Designing a nanobody against LuxU

The target is the phosphorelay protein LuxU from Vibrio sp. B1ASS3: MRVTEVNYLLEHVCFGDAIEANELVLTFYNEILKLGNNTCFKSDFFVLQDEMQRSLHKLTGSSGLMGLNSLSCYIKTITYTDDYVINYYLYKKSTKAILSYLQDILLILRK

The starting nanobody, numbered sequentially rather than by an antibody scheme, is: QVQLVESGGGLVQPGRSLRLSCAASGYTGLILIMAWYRQAPGKQRELVASIFIDGNTYYADSVKGRFTISRDNGKNTVYLQMNSLKPEDTAVYYCNVNNRPYWGQGTQVTVSS

Modelled complex:
Amino acid sequence: MRVTEVNYLLEHVCFGDAIEANELVLTFYNEILKLGNNTCFKSDFFVLQDEMQRSLHKLTGSSGLMGLNSLSCYIKTITYTDDYVINYYLYKKSTKAILSYLQDILLILRK
Amino acid sequence: QVQLVESGGGLVQPGRSLRLSCAASGYTGLILIMAWYRQAPGKQRELVASIFIDGNTYYADSVKGRFTISRDNGKNTVYLQMNSLKPEDTAVYYCNVNNRPYWGQGTQVTVSS
């Protein structure tokens, strides 16, 4: 799966430019890392939950445009409840899973 | 101007250990991946180990269990602890940051009786 998606990103999104593909994935990785670090209890529960939902929507679109379809499908399955503490845990867990996916992509791109 | 300075190589007998260091300077932005590569005479450069900013690691099968990669995020420095060295580990070792095509001079590791 990941090798097929890396080939799509390289050939059809980046037109064979492995340096460009690496930079695109690094940029996405850094944005996910920032989102995982910025989720804290500094804001109102409703504002924080709304921000998390908007971020997941944006990430679904971005991953889909890069052809990372298994990642995009995973993000779509994330369903939040009305329990802020559970939603915060789910958000933190999901950003870690996305980073792990992107690390695999970066390892394949170096080959 | 990015500079990568590898050190810690040498000539050692089989079964011994070496610890490599690489300092990255002049790099702007976050270093998300640091890695060690090696190149033996007549062969292509190959990945030995990688470490991500979150501490997650990857090792080539030929070095798993013998080599340990680590990093000091405050110093932009990556290390490679190489235990149980074999003649097949003989190579010039290079560090790399963010999978980008910047290379230093490397450090020679020679494992021989």

All structures and binding outcomes here are computed predictions, and none has been measured experimentally.

Problem: Leu32, in the binder's CDR1, rests against the target's Leu26 and Tyr29. What does Leu32Phe do?

Solution: Predicted affinity increases. Phe32 keeps both partners and also reaches the target's Asn30 and Leu33, although the binder's Ile33 slips off Leu26. The broad ring probably covers more of this largely hydrophobic helix face. This mutant becomes the template, the design on which further substitutions are made.

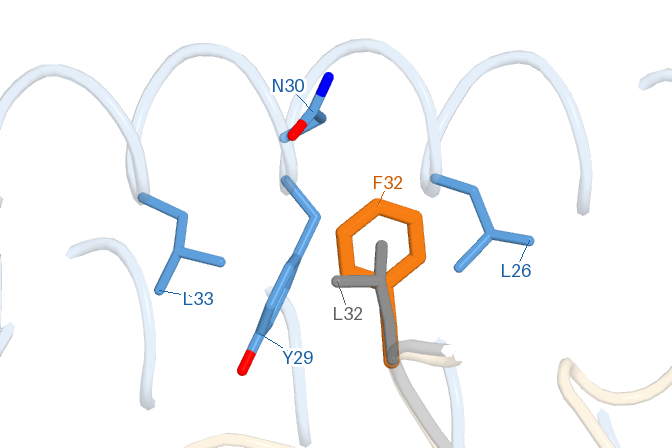
Leu32Phe beside target Leu26, Tyr29, Asn30 and Leu33, with the old side chain gray, the new one orange and the target's residues blue. Dashes in these pictures mark polar contacts in a single prediction; the discussion ignores those that don't recur across predictions.

Problem: Asp54, in CDR2, hydrogen-bonds to the target's Gln103. How does Asp54His fare?

Solution: It is predicted to destabilize the complex greatly, and the mutant has no reliable binding pose. In this template, the bulkier ring may be unable to take over the carboxylate's hydrogen bond. Asp54 stays.

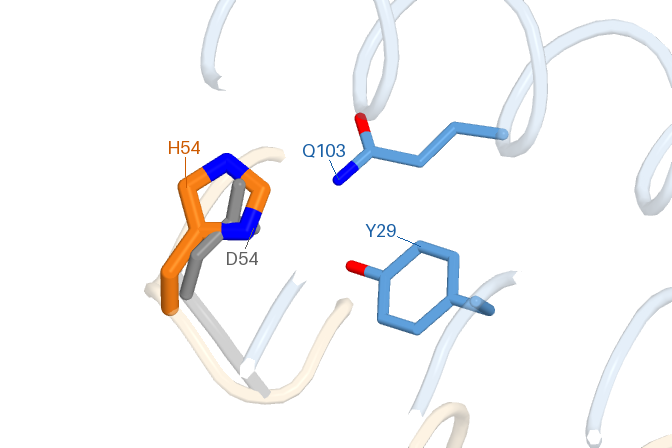
Asp54His overlaid on the template's pose, with target Tyr29 and Gln103.

Problem: Arg100, in CDR3, forms a salt bridge with the target's Glu23. What follows from Arg100Lys?

Solution: Predicted affinity decreases, and the binder's placement becomes uncertain. Lysine keeps the charge, so the difference may lie in arginine's longer reach and its flat guanidinium group, which pairs well with a carboxylate. The template keeps Arg100.

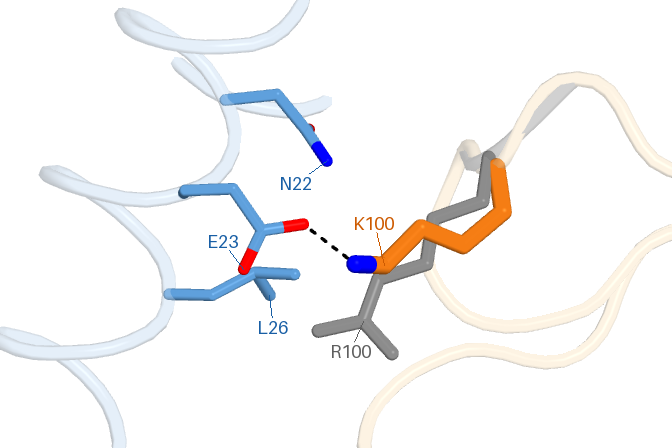
Arg100Lys with target Asn22, Glu23 and Leu26.

Problem: Tyr58, in CDR2, lies against the target's Leu107. What is the effect of Tyr58Asn?

Solution: Predicted affinity is essentially unchanged. Asn58 still contacts Leu107, and the binder's Tyr37 now meets the target's Arg110. An aromatic ring seems dispensable at position 58, but with no clear gain the template keeps tyrosine.

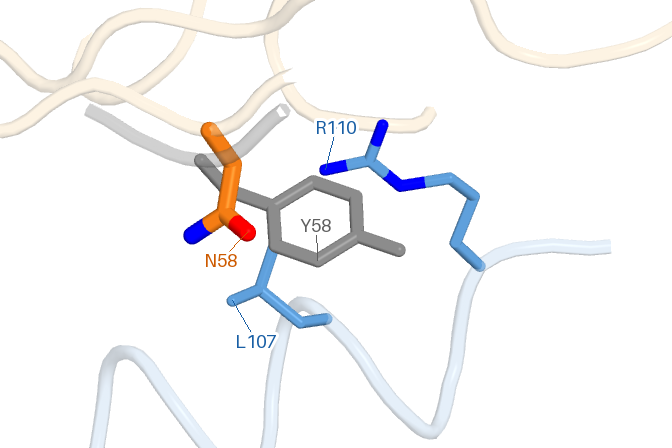
Tyr58Asn with target Leu107 and Arg110.

Problem: Phe52, in CDR2, nestles among the target's Tyr29, Gln103, Leu106 and Leu107. The binder's Asp54 bonds to Gln103, and Pro101 in CDR3 grazes the target's Ile19. What happens with Phe52Ile/Asp54Gln/Pro101Ile?

Solution: Predicted affinity decreases sharply, with no dependable pose, and the mutant is set aside. It removes an aromatic ring, a charge and a backbone constraint together, and any of these could matter.

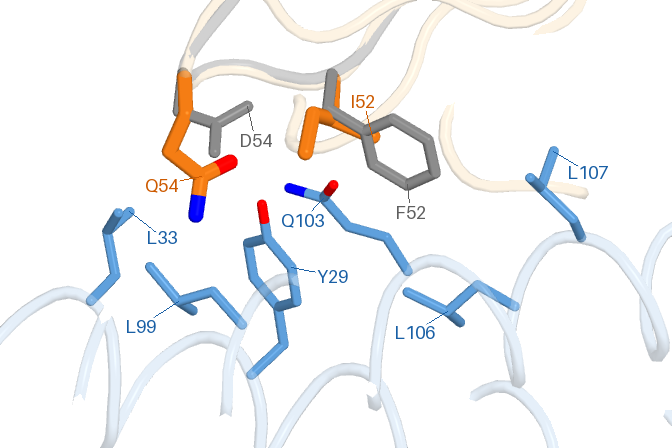
Phe52Ile and Asp54Gln overlaid on the template's pose, with target Tyr29, Gln103, Leu106 and Leu107 among the residues drawn.

Problem: Asn99, in CDR3, hydrogen-bonds to the target's Asn22 and the backbone of Leu106, and lies against Asn22 and Arg110. How does Asn99Tyr compare?

Solution: The substitution is predicted to destabilize the complex. Tyr99 contacts Leu106, Leu107 and Arg110, but the hydrogen bonds vanish, and the binder's Phe52 loses its hold on Leu106 and Leu107. A compact amide that links the target's helices seems more useful here than a large ring. Asn99 is retained.

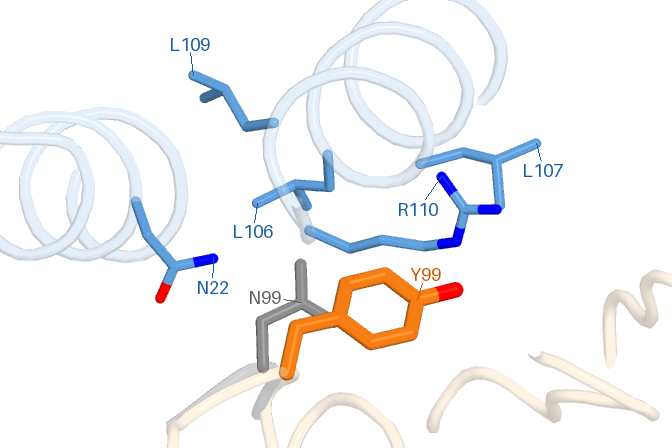
Asn99Tyr with target Asn22, Leu106, Leu107, Leu109 and Arg110.

Problem: Ser50, in CDR2, just brushes the target's Leu107. Asn98, in CDR3, makes a backbone hydrogen bond with the target's Asn22 and rests on Leu26, while the binder's Pro101 grazes Ile19. What does Ser50Asn/Asn98Ser/Pro101Glu do?

Solution: A large decrease in affinity is predicted, and no trustworthy pose emerges. Shortening residue 98 and replacing the proline could unsettle CDR3, though the effects cannot be separated from that of Ser50Asn. None is kept.

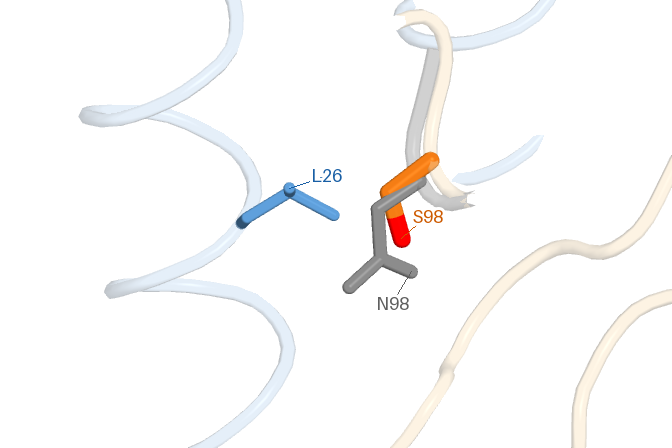
Asn98Ser overlaid on the template's pose, with target Leu26.

Problem: The binder's Ile33, in CDR1, contacts the target's Leu106. Its Phe52 sits among Tyr29, Gln103, Leu106 and Leu107, and its Tyr58 also meets Leu107. What comes of Ile33Leu/Phe52Tyr/Tyr58Trp?

Solution: The mutant is predicted to destabilize the complex severely and cannot be placed with confidence. Each swap is chemically conservative, but different branching, an added hydroxyl and a larger ring may together spoil a close fit. The template stands.

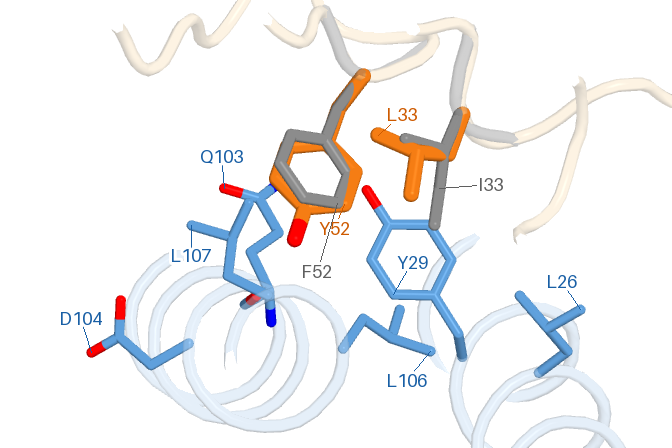
Phe52Tyr and Ile33Leu overlaid on the template's pose, with target Leu26, Tyr29, Gln103, Asp104, Leu106 and Leu107.

Problem: The binder's Phe52 spans the target's Tyr29 on one helix and Gln103, Leu106 and Leu107 on another. What does Phe52Leu do alone?

Solution: Predicted affinity decreases steeply, leaving no reliable pose. Leucine is hydrophobic too, so this site probably calls for the size and flat shape of the phenyl ring. Phe52 stays.

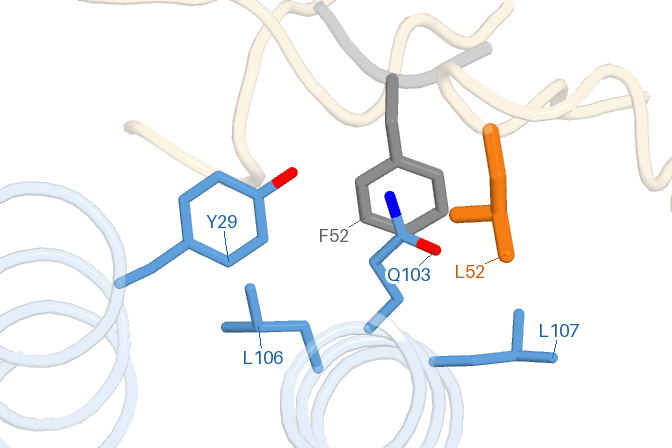
Phe52Leu with target Tyr29, Gln103, Leu106 and Leu107.

Problem: The binder's Ser50 brushes the target's Leu107, Phe52 fills the site between Tyr29 and Leu107, and Asn98 engages Asn22 and Leu26. How does Ser50Trp/Phe52Leu/Asn98Thr fare?

Solution: It is predicted to destabilize the complex greatly, again without a dependable pose, and is dropped. Phe52Leu alone could account for this. Supplying an aromatic ring at position 50, along with Thr98, does not make up for it.

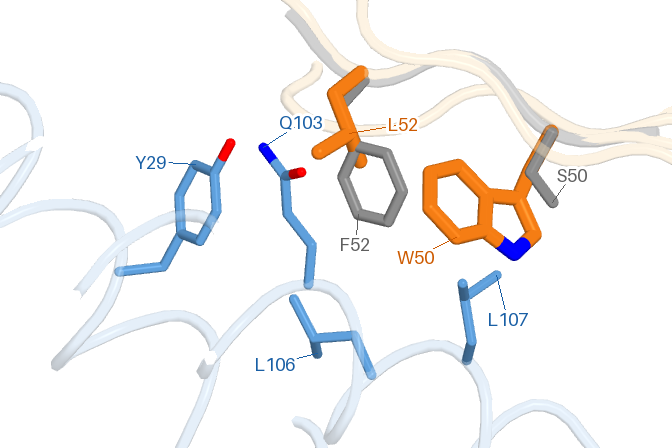
Phe52Leu and Ser50Trp overlaid on the template's pose, with target Tyr29, Gln103, Leu106 and Leu107.

Problem: The binder's Asp54 offers a short, negative side chain to the target's Gln103. What is the effect of Asp54Arg?

Solution: Predicted affinity decreases markedly, and the pose is unresolved. Arginine reverses the charge and is much longer, so it may fit poorly in this CDR2 turn as it stands. The template keeps aspartate.

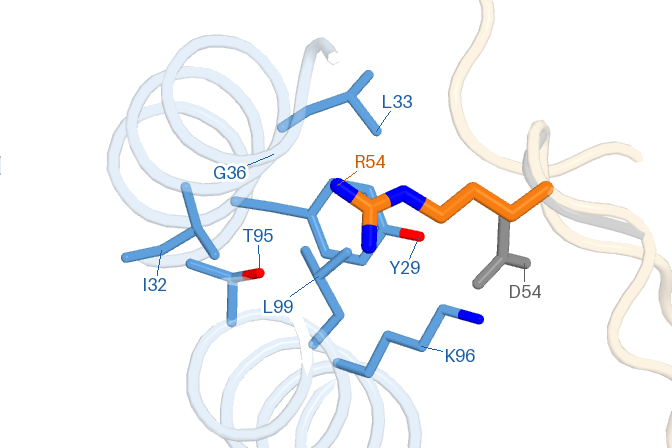
Asp54Arg overlaid on the template's pose, with target Tyr29, Leu33, Lys96 and Leu99 among the residues drawn.

Problem: The binder's Ser50 lies at the edge of the target's Leu107, Asp54 bonds to Gln103, and Asn99 links Asn22 to the Leu106 backbone. What happens with Ser50Asp/Asp54Glu/Asn99Lys?

Solution: A large destabilization of the complex is predicted, with no credible pose. Asp50 would bring a charge near a leucine, Glu54 lengthens a hydrogen-bonding side chain, and Lys99 would put a positive charge near the target's Arg110. Any could contribute, and none is carried forward.

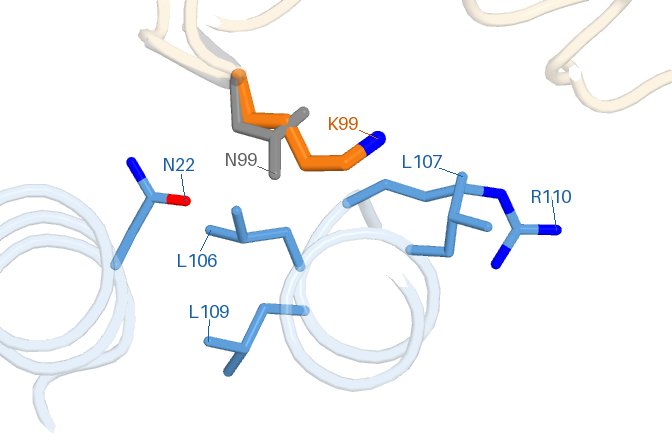
Asn99Lys overlaid on the template's pose, with target Asn22, Leu106, Leu107, Leu109 and Arg110.

Problem: The binder's Ser50 makes only glancing contact with the target's Leu107. What does Ser50Ala do?

Solution: Predicted affinity decreases sharply, and the binder has no settled placement. So light a contact does not explain the result. The hydroxyl may help hold the nanobody's own structure, and Ser50 remains.

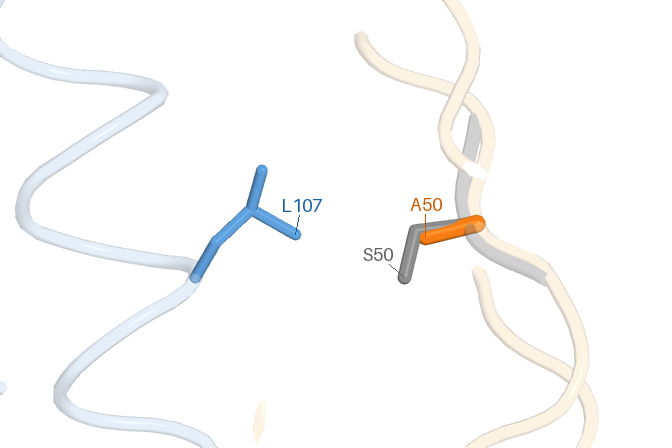
Ser50Ala overlaid on the template's pose, with target Leu107.

Problem: Leu30, in the binder's CDR1, skims the target's Asn30. What follows from Leu30Ser?

Solution: The substitution is predicted to stabilize the complex. Ser30 has no lasting contact with the target, so its contacts do not explain the gain. A small polar residue may suit this peripheral loop position better than a hydrophobic one. The mutant becomes the template, carrying Ser30 and Phe32.

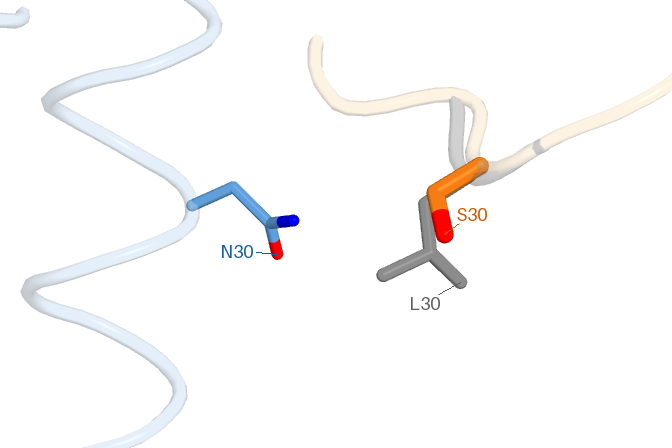
Leu30Ser with target Asn30.

Problem: The binder's Pro101 only grazes the target's Ile19. How does Pro101Ile fare on its own?

Solution: Predicted affinity decreases greatly, and no reliable pose is found. Isoleucine might seem a natural partner for Ile19, but proline restricts the backbone and may hold the neighboring Asn98, Asn99 and Arg100 in position. Pro101 is kept.

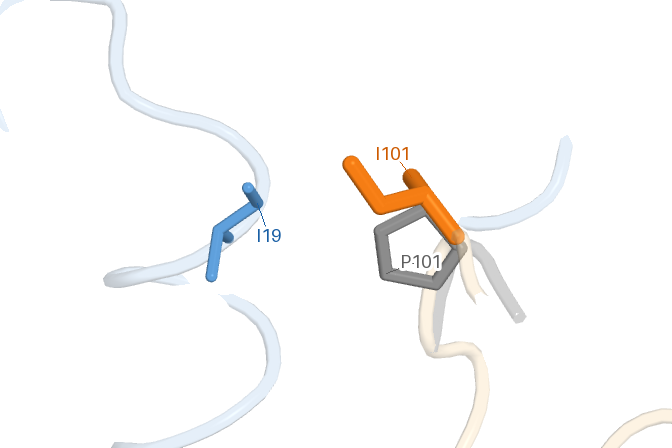
Pro101Ile with target Ile19.

Problem: In the current template, the binder's Ile33 rests on the target's Leu26 and Leu106. What does Ile33Gly do?

Solution: It is predicted to destabilize the complex severely, and the pose becomes uncertain. Removing the side chain probably leaves a gap beside these leucines and may loosen the backbone. Ile33 stays.

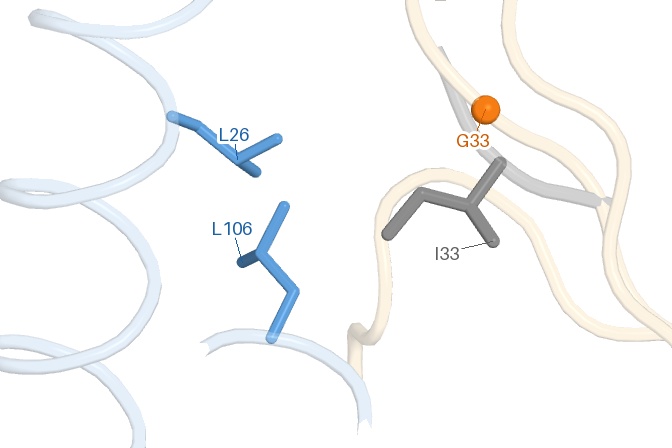
Ile33Gly with target Leu26 and Leu106.

Problem: Gly29, in the binder's CDR1, has no persistent target contact. In CDR2, Asp54 and Asn56 hydrogen-bond to the target's Gln103, and Asn56 also rests against it. What is the effect of Gly29Asp/Asp54His/Asn56Gly?

Solution: Predicted affinity increases, and this mutant becomes the template. His54 hydrogen-bonds to the target's Tyr29 and Gln103, makes a backbone hydrogen bond with Tyr29, and lies against Tyr29, Leu99 and Gln103. Gly56 hardly reaches Gln103, but the binder's Thr57 gains a backbone hydrogen bond with that residue. Asp29 makes no steady contact.

Asp54His alone was strongly unfavorable in the earlier template, so context matters. Glycine at 56 may give the turn room to seat the histidine, but Asp29 and the previously adopted Ser30 also differ, and no single substitution can take the credit.

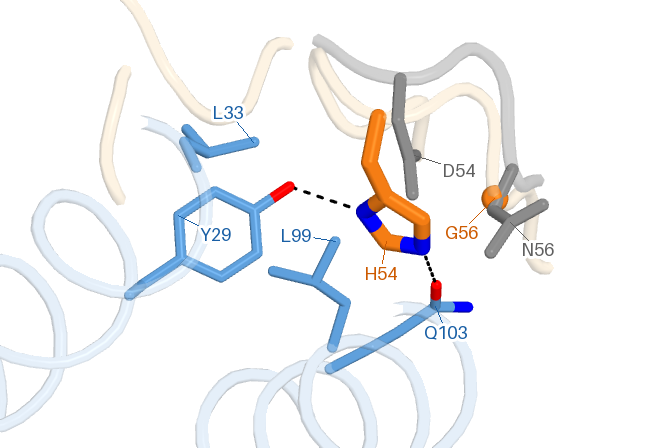
Asp54His and Asn56Gly with target Tyr29, Leu33, Leu99 and Gln103.

Problem: The binder's Phe52 contacts the target's Tyr29, Gln103, Leu106 and Leu107. His54 engages Tyr29, Leu99 and Gln103, and Thr57 makes a backbone bond with Gln103. How does Phe52Met/His54Asn/Thr57Asn compare?

Solution: A large decrease in affinity is predicted. Met52 keeps Tyr29 and Gln103 but loses both leucines, Asn54 retains only a hydrogen bond to Tyr29, and Asn57 scarcely meets Gln103. The binder's Ile53 also comes away from the target's Tyr29 and Leu33. Losing both rings probably loosens CDR2 as a whole, though the substitutions' shares are unknown. The template is unchanged.

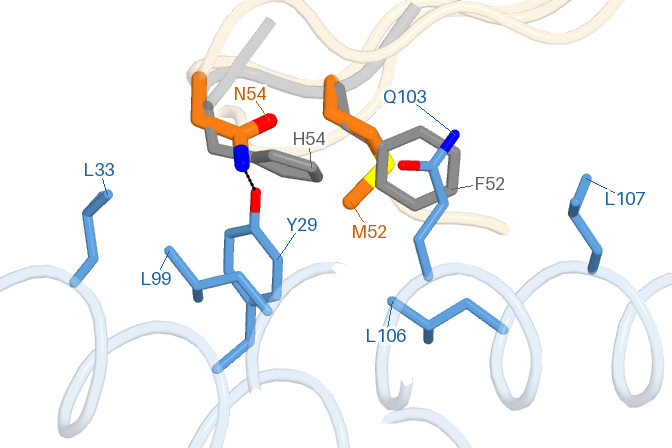
His54Asn and Phe52Met with target Tyr29, Leu33, Leu99, Gln103, Leu106 and Leu107.

The best design overall is Gly29Asp/Leu30Ser/Leu32Phe/Asp54His/Asn56Gly. Its predicted affinity is far higher than that of the starting nanobody, although its modelled interface is only moderately certain. Its sequence is: QVQLVESGGGLVQPGRSLRLSCAASGYTDSIFIMAWYRQAPGKQRELVASIFIHGGTYYADSVKGRFTISRDNGKNTVYLQMNSLKPEDTAVYYCNVNNRPYWGQGTQVTVSS

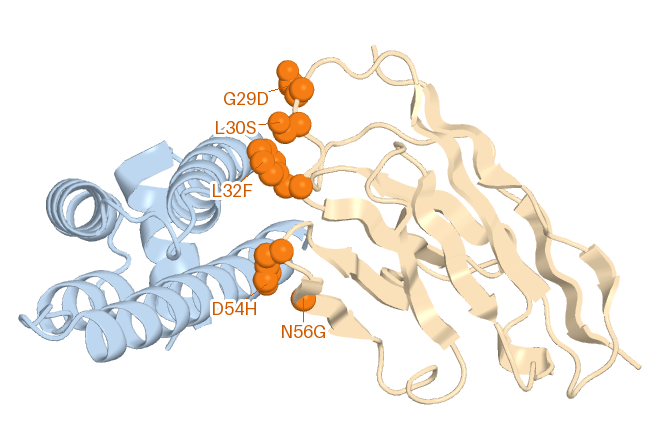
The whole final complex, with the target pale blue, the binder pale orange and the side chains that differ from the start as orange spheres.

Against LuxU, the predictions favor well-fitted hydrophobic side chains over the target's Leu26, Tyr29, Leu33, Leu106 and Leu107. In the binder these are phenyl rings at 32 and 52, supported by Ile33 and Ile53. Around that patch they favor specific polar partners: Asn98 and Asn99 for the target's Asn22, Arg100 for Glu23, and His54 for Tyr29 and Gln103. The histidine is favored only as found here, in the company of Gly56, Asp29 and Ser30. Position 58 tolerates either tyrosine or asparagine, and position 30 does better with serine than leucine.

The predictions argue against giving up the ring at 52, stripping the side chain from 33, putting a bulky ring at 99, swapping Arg100 for lysine, or placing histidine or arginine at 54 without other changes. They also favor leaving Ser50 and Pro101 alone, since both appear important despite their slight contact with the target.